Reading a minibinder's interface with a Vibrio diguanylate cyclase

An arginine on a strand of the target, a Vibrio diguanylate cyclase, offers both a charged tip and a long flank to pack against. The site extends from there across nonpolar strand residues to a helix rich in glutamates.

Target sequence: MDRQCYECEEYAAVISALPDLVFVLTESGRYAAIFGGENSDLYHDGSSLKGLTLDNVLPAEKATWFKDRIKETLDCDCIKVFEYSLSADDVDTVDEATGPIGELRFEGRVSPLKSLRYGERAVVWVARNITARYHIQQQLLYQSEVDDLSKTLNRRKLFETLNDAFYAFKRYHENYCFLVVDIDNFKRINDSYGHSLGDEAIRKVAEICKLKVRKTDAIGRLGGDEFGIILKHTDEISPVAFAERLVDAVSNTLLHEELSDTRISISIGLSYFSESDTGMEDIYHRADLALYDAKRRGKNRVSTKIN

Starting minibinder: MTKEERLARLRRMRDRLPPDEQKAMDRFIASFESDEGPTSEATGEFARILVENFSEMFAGNPFMADIFRRR

Co-folded model of the target and the binder:
Amino acid sequence: MDRQCYECEEYAAVISALPDLVFVLTESGRYAAIFGGENSDLYHDGSSLKGLTLDNVLPAEKATWFKDRIKETLDCDCIKVFEYSLSADDVDTVDEATGPIGELRFEGRVSPLKSLRYGERAVVWVARNITARYHIQQQLLYQSEVDDLSKTLNRRKLFETLNDAFYAFKRYHENYCFLVVDIDNFKRINDSYGHSLGDEAIRKVAEICKLKVRKTDAIGRLGGDEFGIILKHTDEISPVAFAERLVDAVSNTLLHEELSDTRISISIGLSYFSESDTGMEDIYHRADLALYDAKRRGKNRVSTKIN
Amino acid sequence: MTKEERLARLRRMRDRLPPDEQKAMDRFIASFESDEGPTSEATGEFARILVENFSEMFAGNPFMADIFRRR
């Protein structure tokens, strides 16, 4: 009655030694087969997933994402490659104690199958753990875009972002403005207390600005004691009111214990994007003129430049 | 199972395939022999070949039936 097939056992041994975790997933999200992924440092044991669906195993949002990628691959009838993250917390049936800890990054190579043996269309989904490579790439990206002292965007990345905002304004009529922020009397701080305290002033101003900006806003260091802020704004909150809150927040801040009778302050020049602008240079120049005006009027304030 | 035994079995699987599938299997075998191991592309080709060409061979084996069982 029972048959033992040496060829099947031999092929099973080869299949189970695959370095990647491999799924056969149906269009409805059913786990029809699971194999490979033997390295427990890289993969959780997925054997308990067989017979379940993506909806049984993952949070609804993630299950939908995978099903959408399966359908996309099947409709294209071509190989698709995706990147995604998962953790053991995302997978209800996985033993967290035996697999890798934390969020893992995967590359999914998804290939359509011609067979309809599963009652519906299906794909082969090869999951390769790319967590280490992803973190190295993210670290390198951070180093190329962030100013080390202030932990804001560097000058290059800020101007790229400003240029992108200019084109979004022109194409979608999204409202933006640009702020040039300058630390008042910064040369005096360095001359009186040394560059270490000047560096602290830069860090403090950057921290205050970062706490105030939203995820749709951007902040970067233009150089020296100057920062740029790109605000996407609505009728709800005035950019001038935002800038005035920054000025006030900085003016209420004492530098390190060595700052006896002087507080730091900032001056801000603000420009709105205008249909007459031909590039980001016009926007920057107008904000810089407004900054000059703020400094002439006594510093520790915001000025705007009317087109 | 040794690496040589695995390679021998992979070559026997290859020999049973149509010529175009044999080329894909040869790419996987070459990747399997390398110190770096198979690429995700080669692994995907192998997995597709396995599911499309060999699932019926395993249908009567209880150890393999679950891999290819319909739902």

The binder's first helix lies along the target's helix, while its third crosses the strands to reach the target loop holding L113 and R117. All structures and binding changes here are computational predictions, not laboratory observations. Each round makes substitutions in the template, meaning the best design so far. Residues belong to the binder unless assigned to the target.

Q: Will R6L+S40D let the binder engage the target more strongly?

A: No, it is predicted to bind less strongly, and the starting design remains the template. R6, in the first helix, only grazes target V14 and A17. S40, in the third, hydrogen-bonds to target E107 and R109. The variant cannot be placed reliably, so its contacts are unknown. An aspartate might be repelled by target E107, but neither substitution is tested alone.

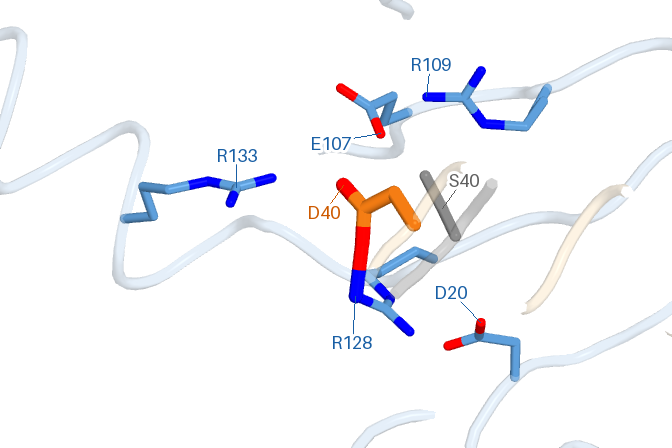
S40D beside target D20, E107, R109, R128 and R133, with the old side chain gray, the new one orange and target residues blue. Here and below, any dashes link polar atoms that lie close in one sampled model; the text goes by what most predictions agree on, which may be fewer bonds.

Q: Does the S55E+R69G variant represent an improvement in binding?

A: Yes, a predicted improvement, and it becomes the template. S55, in the third helix, hydrogen-bonds to target R117, whereas E55 finds no lasting partner. Loop residue R69 has no settled contact, and G69 merely brushes target A32 and K50. Elsewhere, R9 gains packing against target Y11 and V14, and F63 against target C8, while M1 and M57 lose contacts. The local changes do not explain the gain.

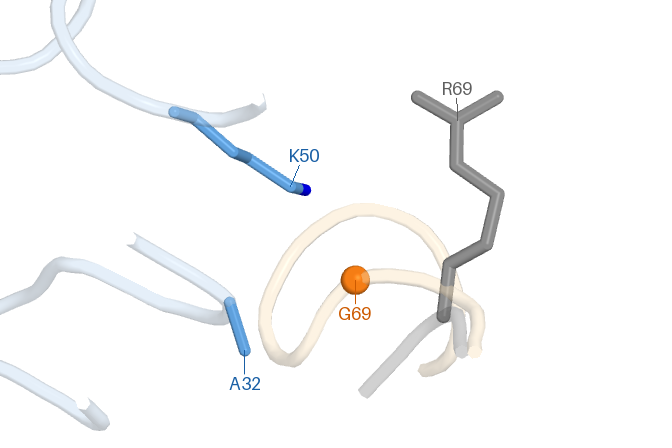
R69G with target A32 and K50.

Q: Could you tell me whether P38D improves affinity?

A: No, computed affinity drops sharply, so proline stays. From the loop before the third helix, P38 rests against target P19 and makes a backbone hydrogen bond to target R128. D38 trades both for a salt bridge with that arginine, and F28 and T43 lose their packing on target L18 and V126, respectively. A charge pair apparently cannot replace the nonpolar fit here.

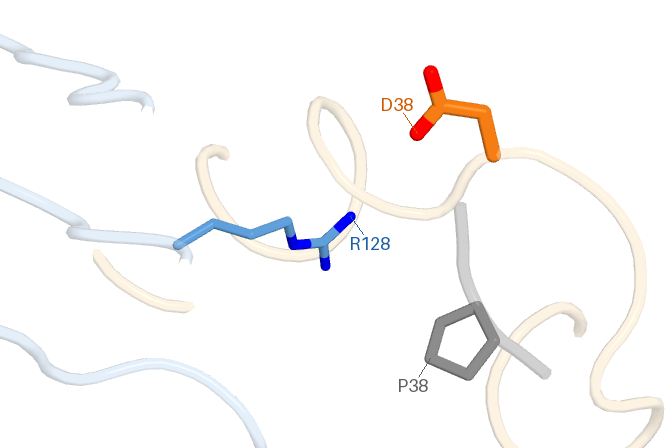
P38D and target R128, with the old binder laid onto the new pose.

Q: Will R48L+V51S give the binder a stronger hold?

A: No, the modelled hold is about the same, and neither substitution is kept. In the third helix, L48 settles against target S111 and L113, where R48 makes only glancing contact. S51 gives up valine's packing on target L113 but makes a backbone hydrogen bond to target R117. A gain and a loss may cancel, or both changes may matter little.

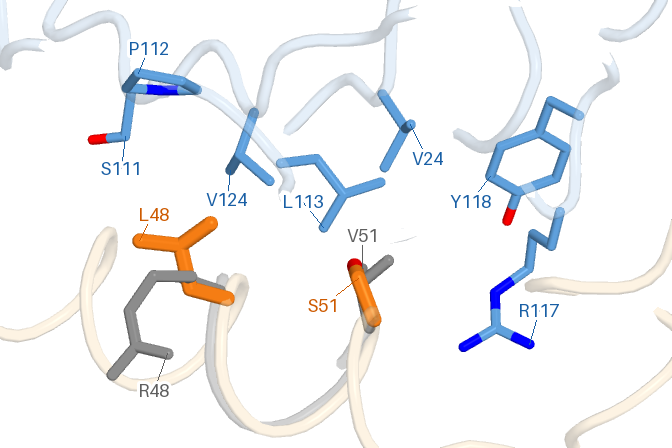
R48L+V51S among target V24, S111, P112, L113, R117, Y118 and V124.

Q: Is F63S an improvement on the template?

A: No, it is a predicted regression and is set aside. F63, in the fourth helix, lies against C8, E9 and A12 of the target's helix. Serine keeps none of these contacts, and I67 also leaves target A12. The small polar side chain probably cannot cover the surface that the ring buries.

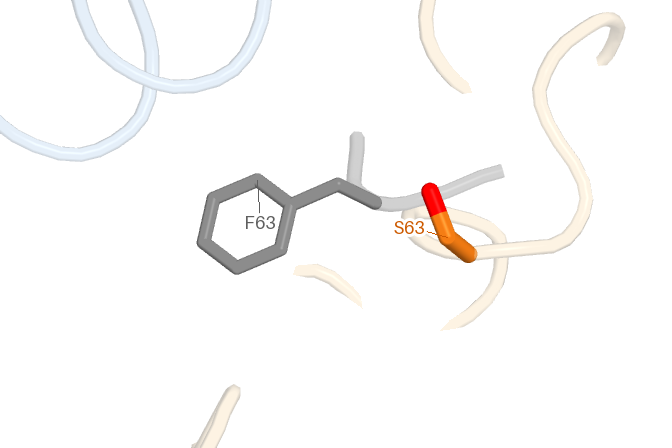
F63S, with the old binder laid onto the new pose and no target residue near enough to draw.

Q: Can you say whether R12Y+R16E+F58V raises affinity?

A: No, predicted affinity falls, and the template stands. R12 in the first helix and F58 in the third both lean on target Y11, which R16 touches lightly. Y12 and E16 make no sustained contact, and V58 meets target F35 as the binder shifts. Uncovering the target's tyrosine may be costly, as may adding negative charge near its acidic helix, but these effects cannot be separated.

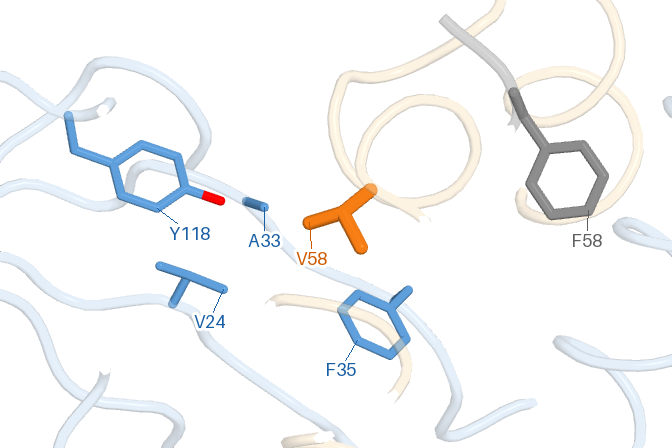
F58V near target V24, A33, F35 and Y118, with the old binder laid onto the new pose.

Q: Will R9E+A24G+S40Y let the binder engage more strongly?

A: No, weaker engagement is expected, so nothing carries forward. R9, in the first helix, forms a salt bridge with target E10; its replacement puts like charges together. Y40 loses serine's hydrogen bonds to target E107 and R109, and lies against target R128, I130 and R133 in a different binding pose. Position 24, in the second helix, has no stable contact either way, though glycine can loosen a helix. Any of these could contribute.

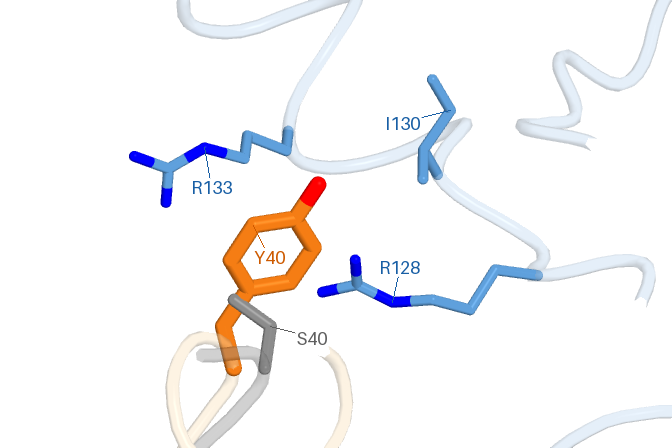
S40Y with target R128, I130 and R133, the old binder laid onto the new pose.

Q: Does A8E+R9E+F46V represent an improvement?

A: No, a computed regression, which leaves the template unchanged. Position 8, in the first helix, has no regular partner before or after. Position 9 again loses its salt bridge, and the new glutamate sits near target E9 in a shifted pose. In the third helix, F46 presses on target L18, which the shorter valine scarcely reaches. Charge repulsion and thinner packing are both plausible causes.

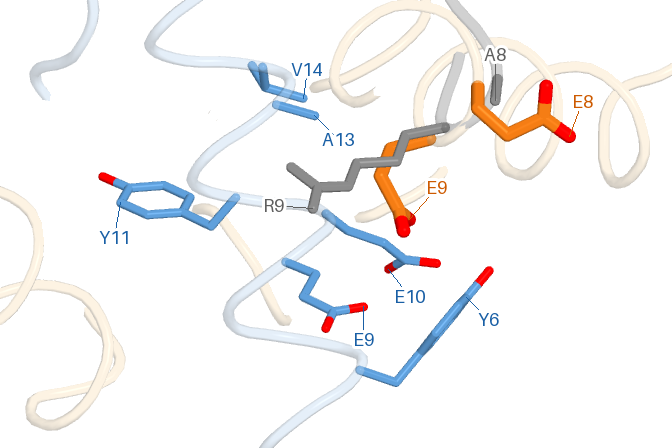
A8E+R9E with target Y6, E9, E10, Y11, A13 and V14.

Q: Would you tell me whether P38Q+A65D improves affinity?

A: No, predicted affinity drops steeply, and the pair is discarded. No trustworthy pose emerges for the variant. A65, in the fourth helix, has no persistent target contact, whereas P38 sits against target P19. Given the result for P38D, a polar side chain at 38 is the likelier culprit, although A65D may share the blame.

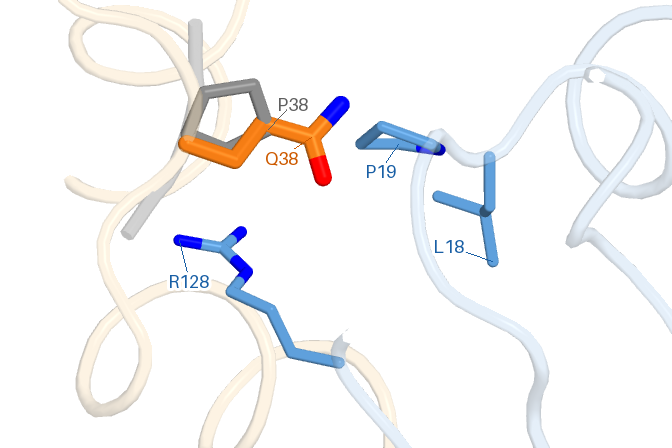
P38Q near target L18, P19 and R128, with the variant laid onto the earlier design's pose.

Q: Will R6I let the binder engage the target more strongly?

A: Yes, more strongly by prediction, and this variant becomes the template. Arginine only skims target V14 and A17, while isoleucine packs against that valine. A nonpolar side chain seems better suited to this nonpolar patch. That also casts suspicion on S40D in the first round, although leucine and isoleucine need not behave alike.

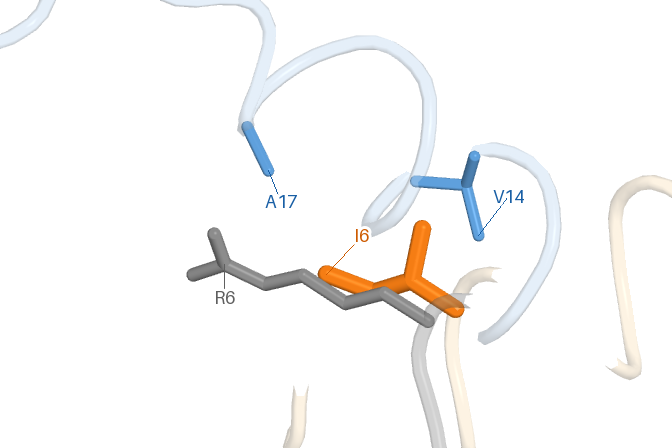
R6I with target V14 and A17.

Q: Does V51K represent an improvement in binding?

A: No, a large predicted regression, so valine is retained. V51 rests on target L113, and the lysine variant has no dependable pose to inspect. Since serine is tolerated here alongside R48L, the trouble probably lies in lysine's length and charge, close to nonpolar residues and to target R117.

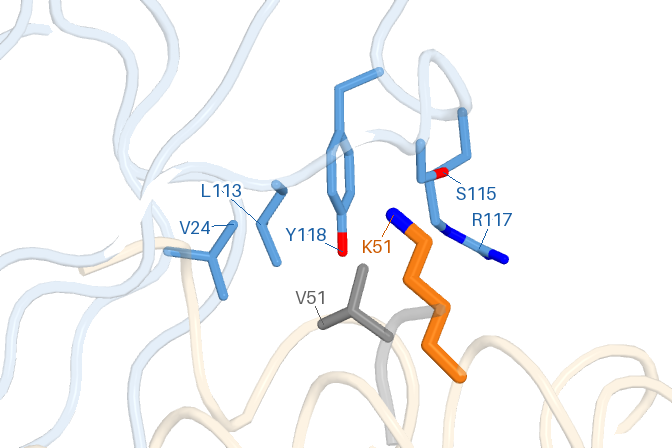
V51K among target V24, L113, S115, R117 and Y118, with the variant laid onto the earlier design's pose.

Q: Could you tell me whether N61L raises affinity?

A: No, modelled affinity falls a long way, and the template keeps N61. In the loop before the fourth helix, leucine turns a faint contact with target C8 into real packing, but the binder shifts. Although R16 gains a salt bridge with target E7, E52 loses its hydrogen bond to the backbone of target S115, and F54 and F68 come off target R117 and F35. The local gain may come at the expense of the wider fit.

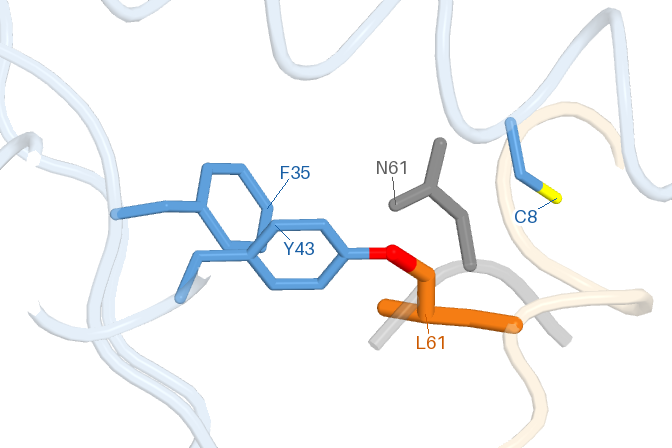
N61L near target C8, F35 and Y43, with the old binder laid onto the new pose.

Q: Will R16L strengthen the binder's hold?

A: No, the computed hold is weaker, so R16 remains. Neither side chain keeps a steady contact with the target in this comparison. Farther away, V51 and E55 gain contacts with target Y118, while E52, F54 and F68 suffer the same losses as with N61L. The contacts at position 16 do not explain the result.

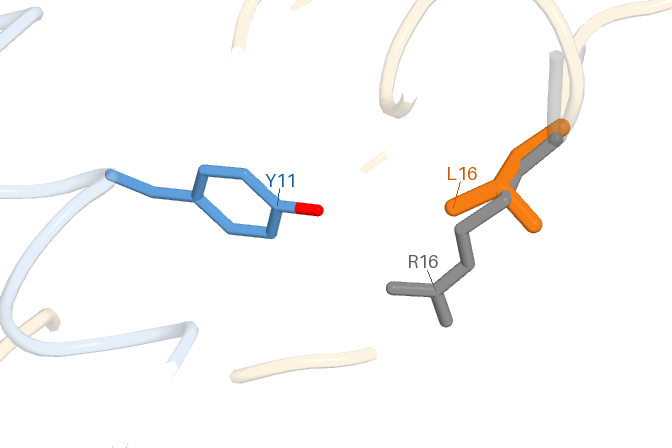
R16L with target Y11.

Q: Does R9H+P38W+T43L represent an improvement in binding?

A: Yes, a predicted improvement, and all three are kept. H9 gives up the salt bridge to target E10, but lies against target Y6, E9 and A13 and hydrogen-bonds to target E9. W38 preserves the packing on target P19 and the backbone hydrogen bond to target R128, suggesting that another largely nonpolar ring can stand in for proline. In the third helix, L43 exchanges threonine's contact with target V126 for target L18, P19 and D20. No single substitution can be given the credit.

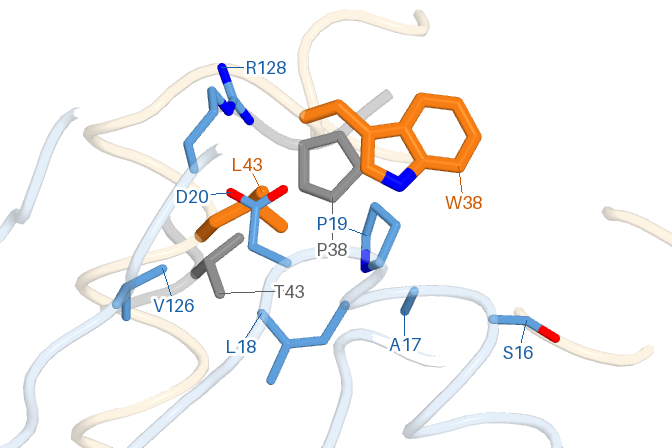
P38W+T43L with target S16, A17, L18, P19, D20, V126 and R128.

This last template is the best design overall and is predicted to bind far better than the start. It carries R6I+R9H+P38W+T43L+S55E+R69G.

Final sequence: MTKEEILAHLRRMRDRLPPDEQKAMDRFIASFESDEGWTSEALGEFARILVENFEEMFAGNPFMADIFGRR

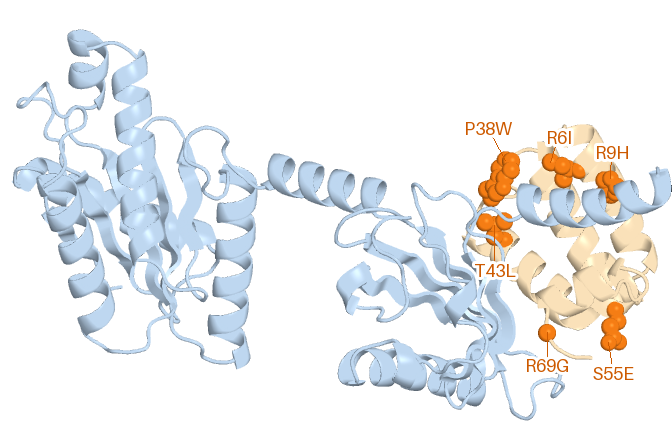
The final complex, with the target pale blue, the binder pale orange and side chains that differ from the start as orange spheres.

The predictions favor nonpolar cover for the target's stretch from V14 to P19: isoleucine at binder position 6, proline or tryptophan at 38 and, judging only from combined substitutions, leucine at 43 and phenylalanine at 46. Along the target's acidic helix, they favor aromatic F63 and retaining R16, with less direct support for F58 and for histidine or arginine at 9. On the strands and neighboring loop, the preferred designs keep a small hydrogen-bonding S40 by target E107, a compact V51 by target L113, and E52 bonded to the loop's backbone. The predictions argue against aspartate at 38, lysine at 51, leucine at 16 or 61 and serine at 63, and more tentatively against glutamate at 9, glutamine at 38 and aspartate or tyrosine at 40.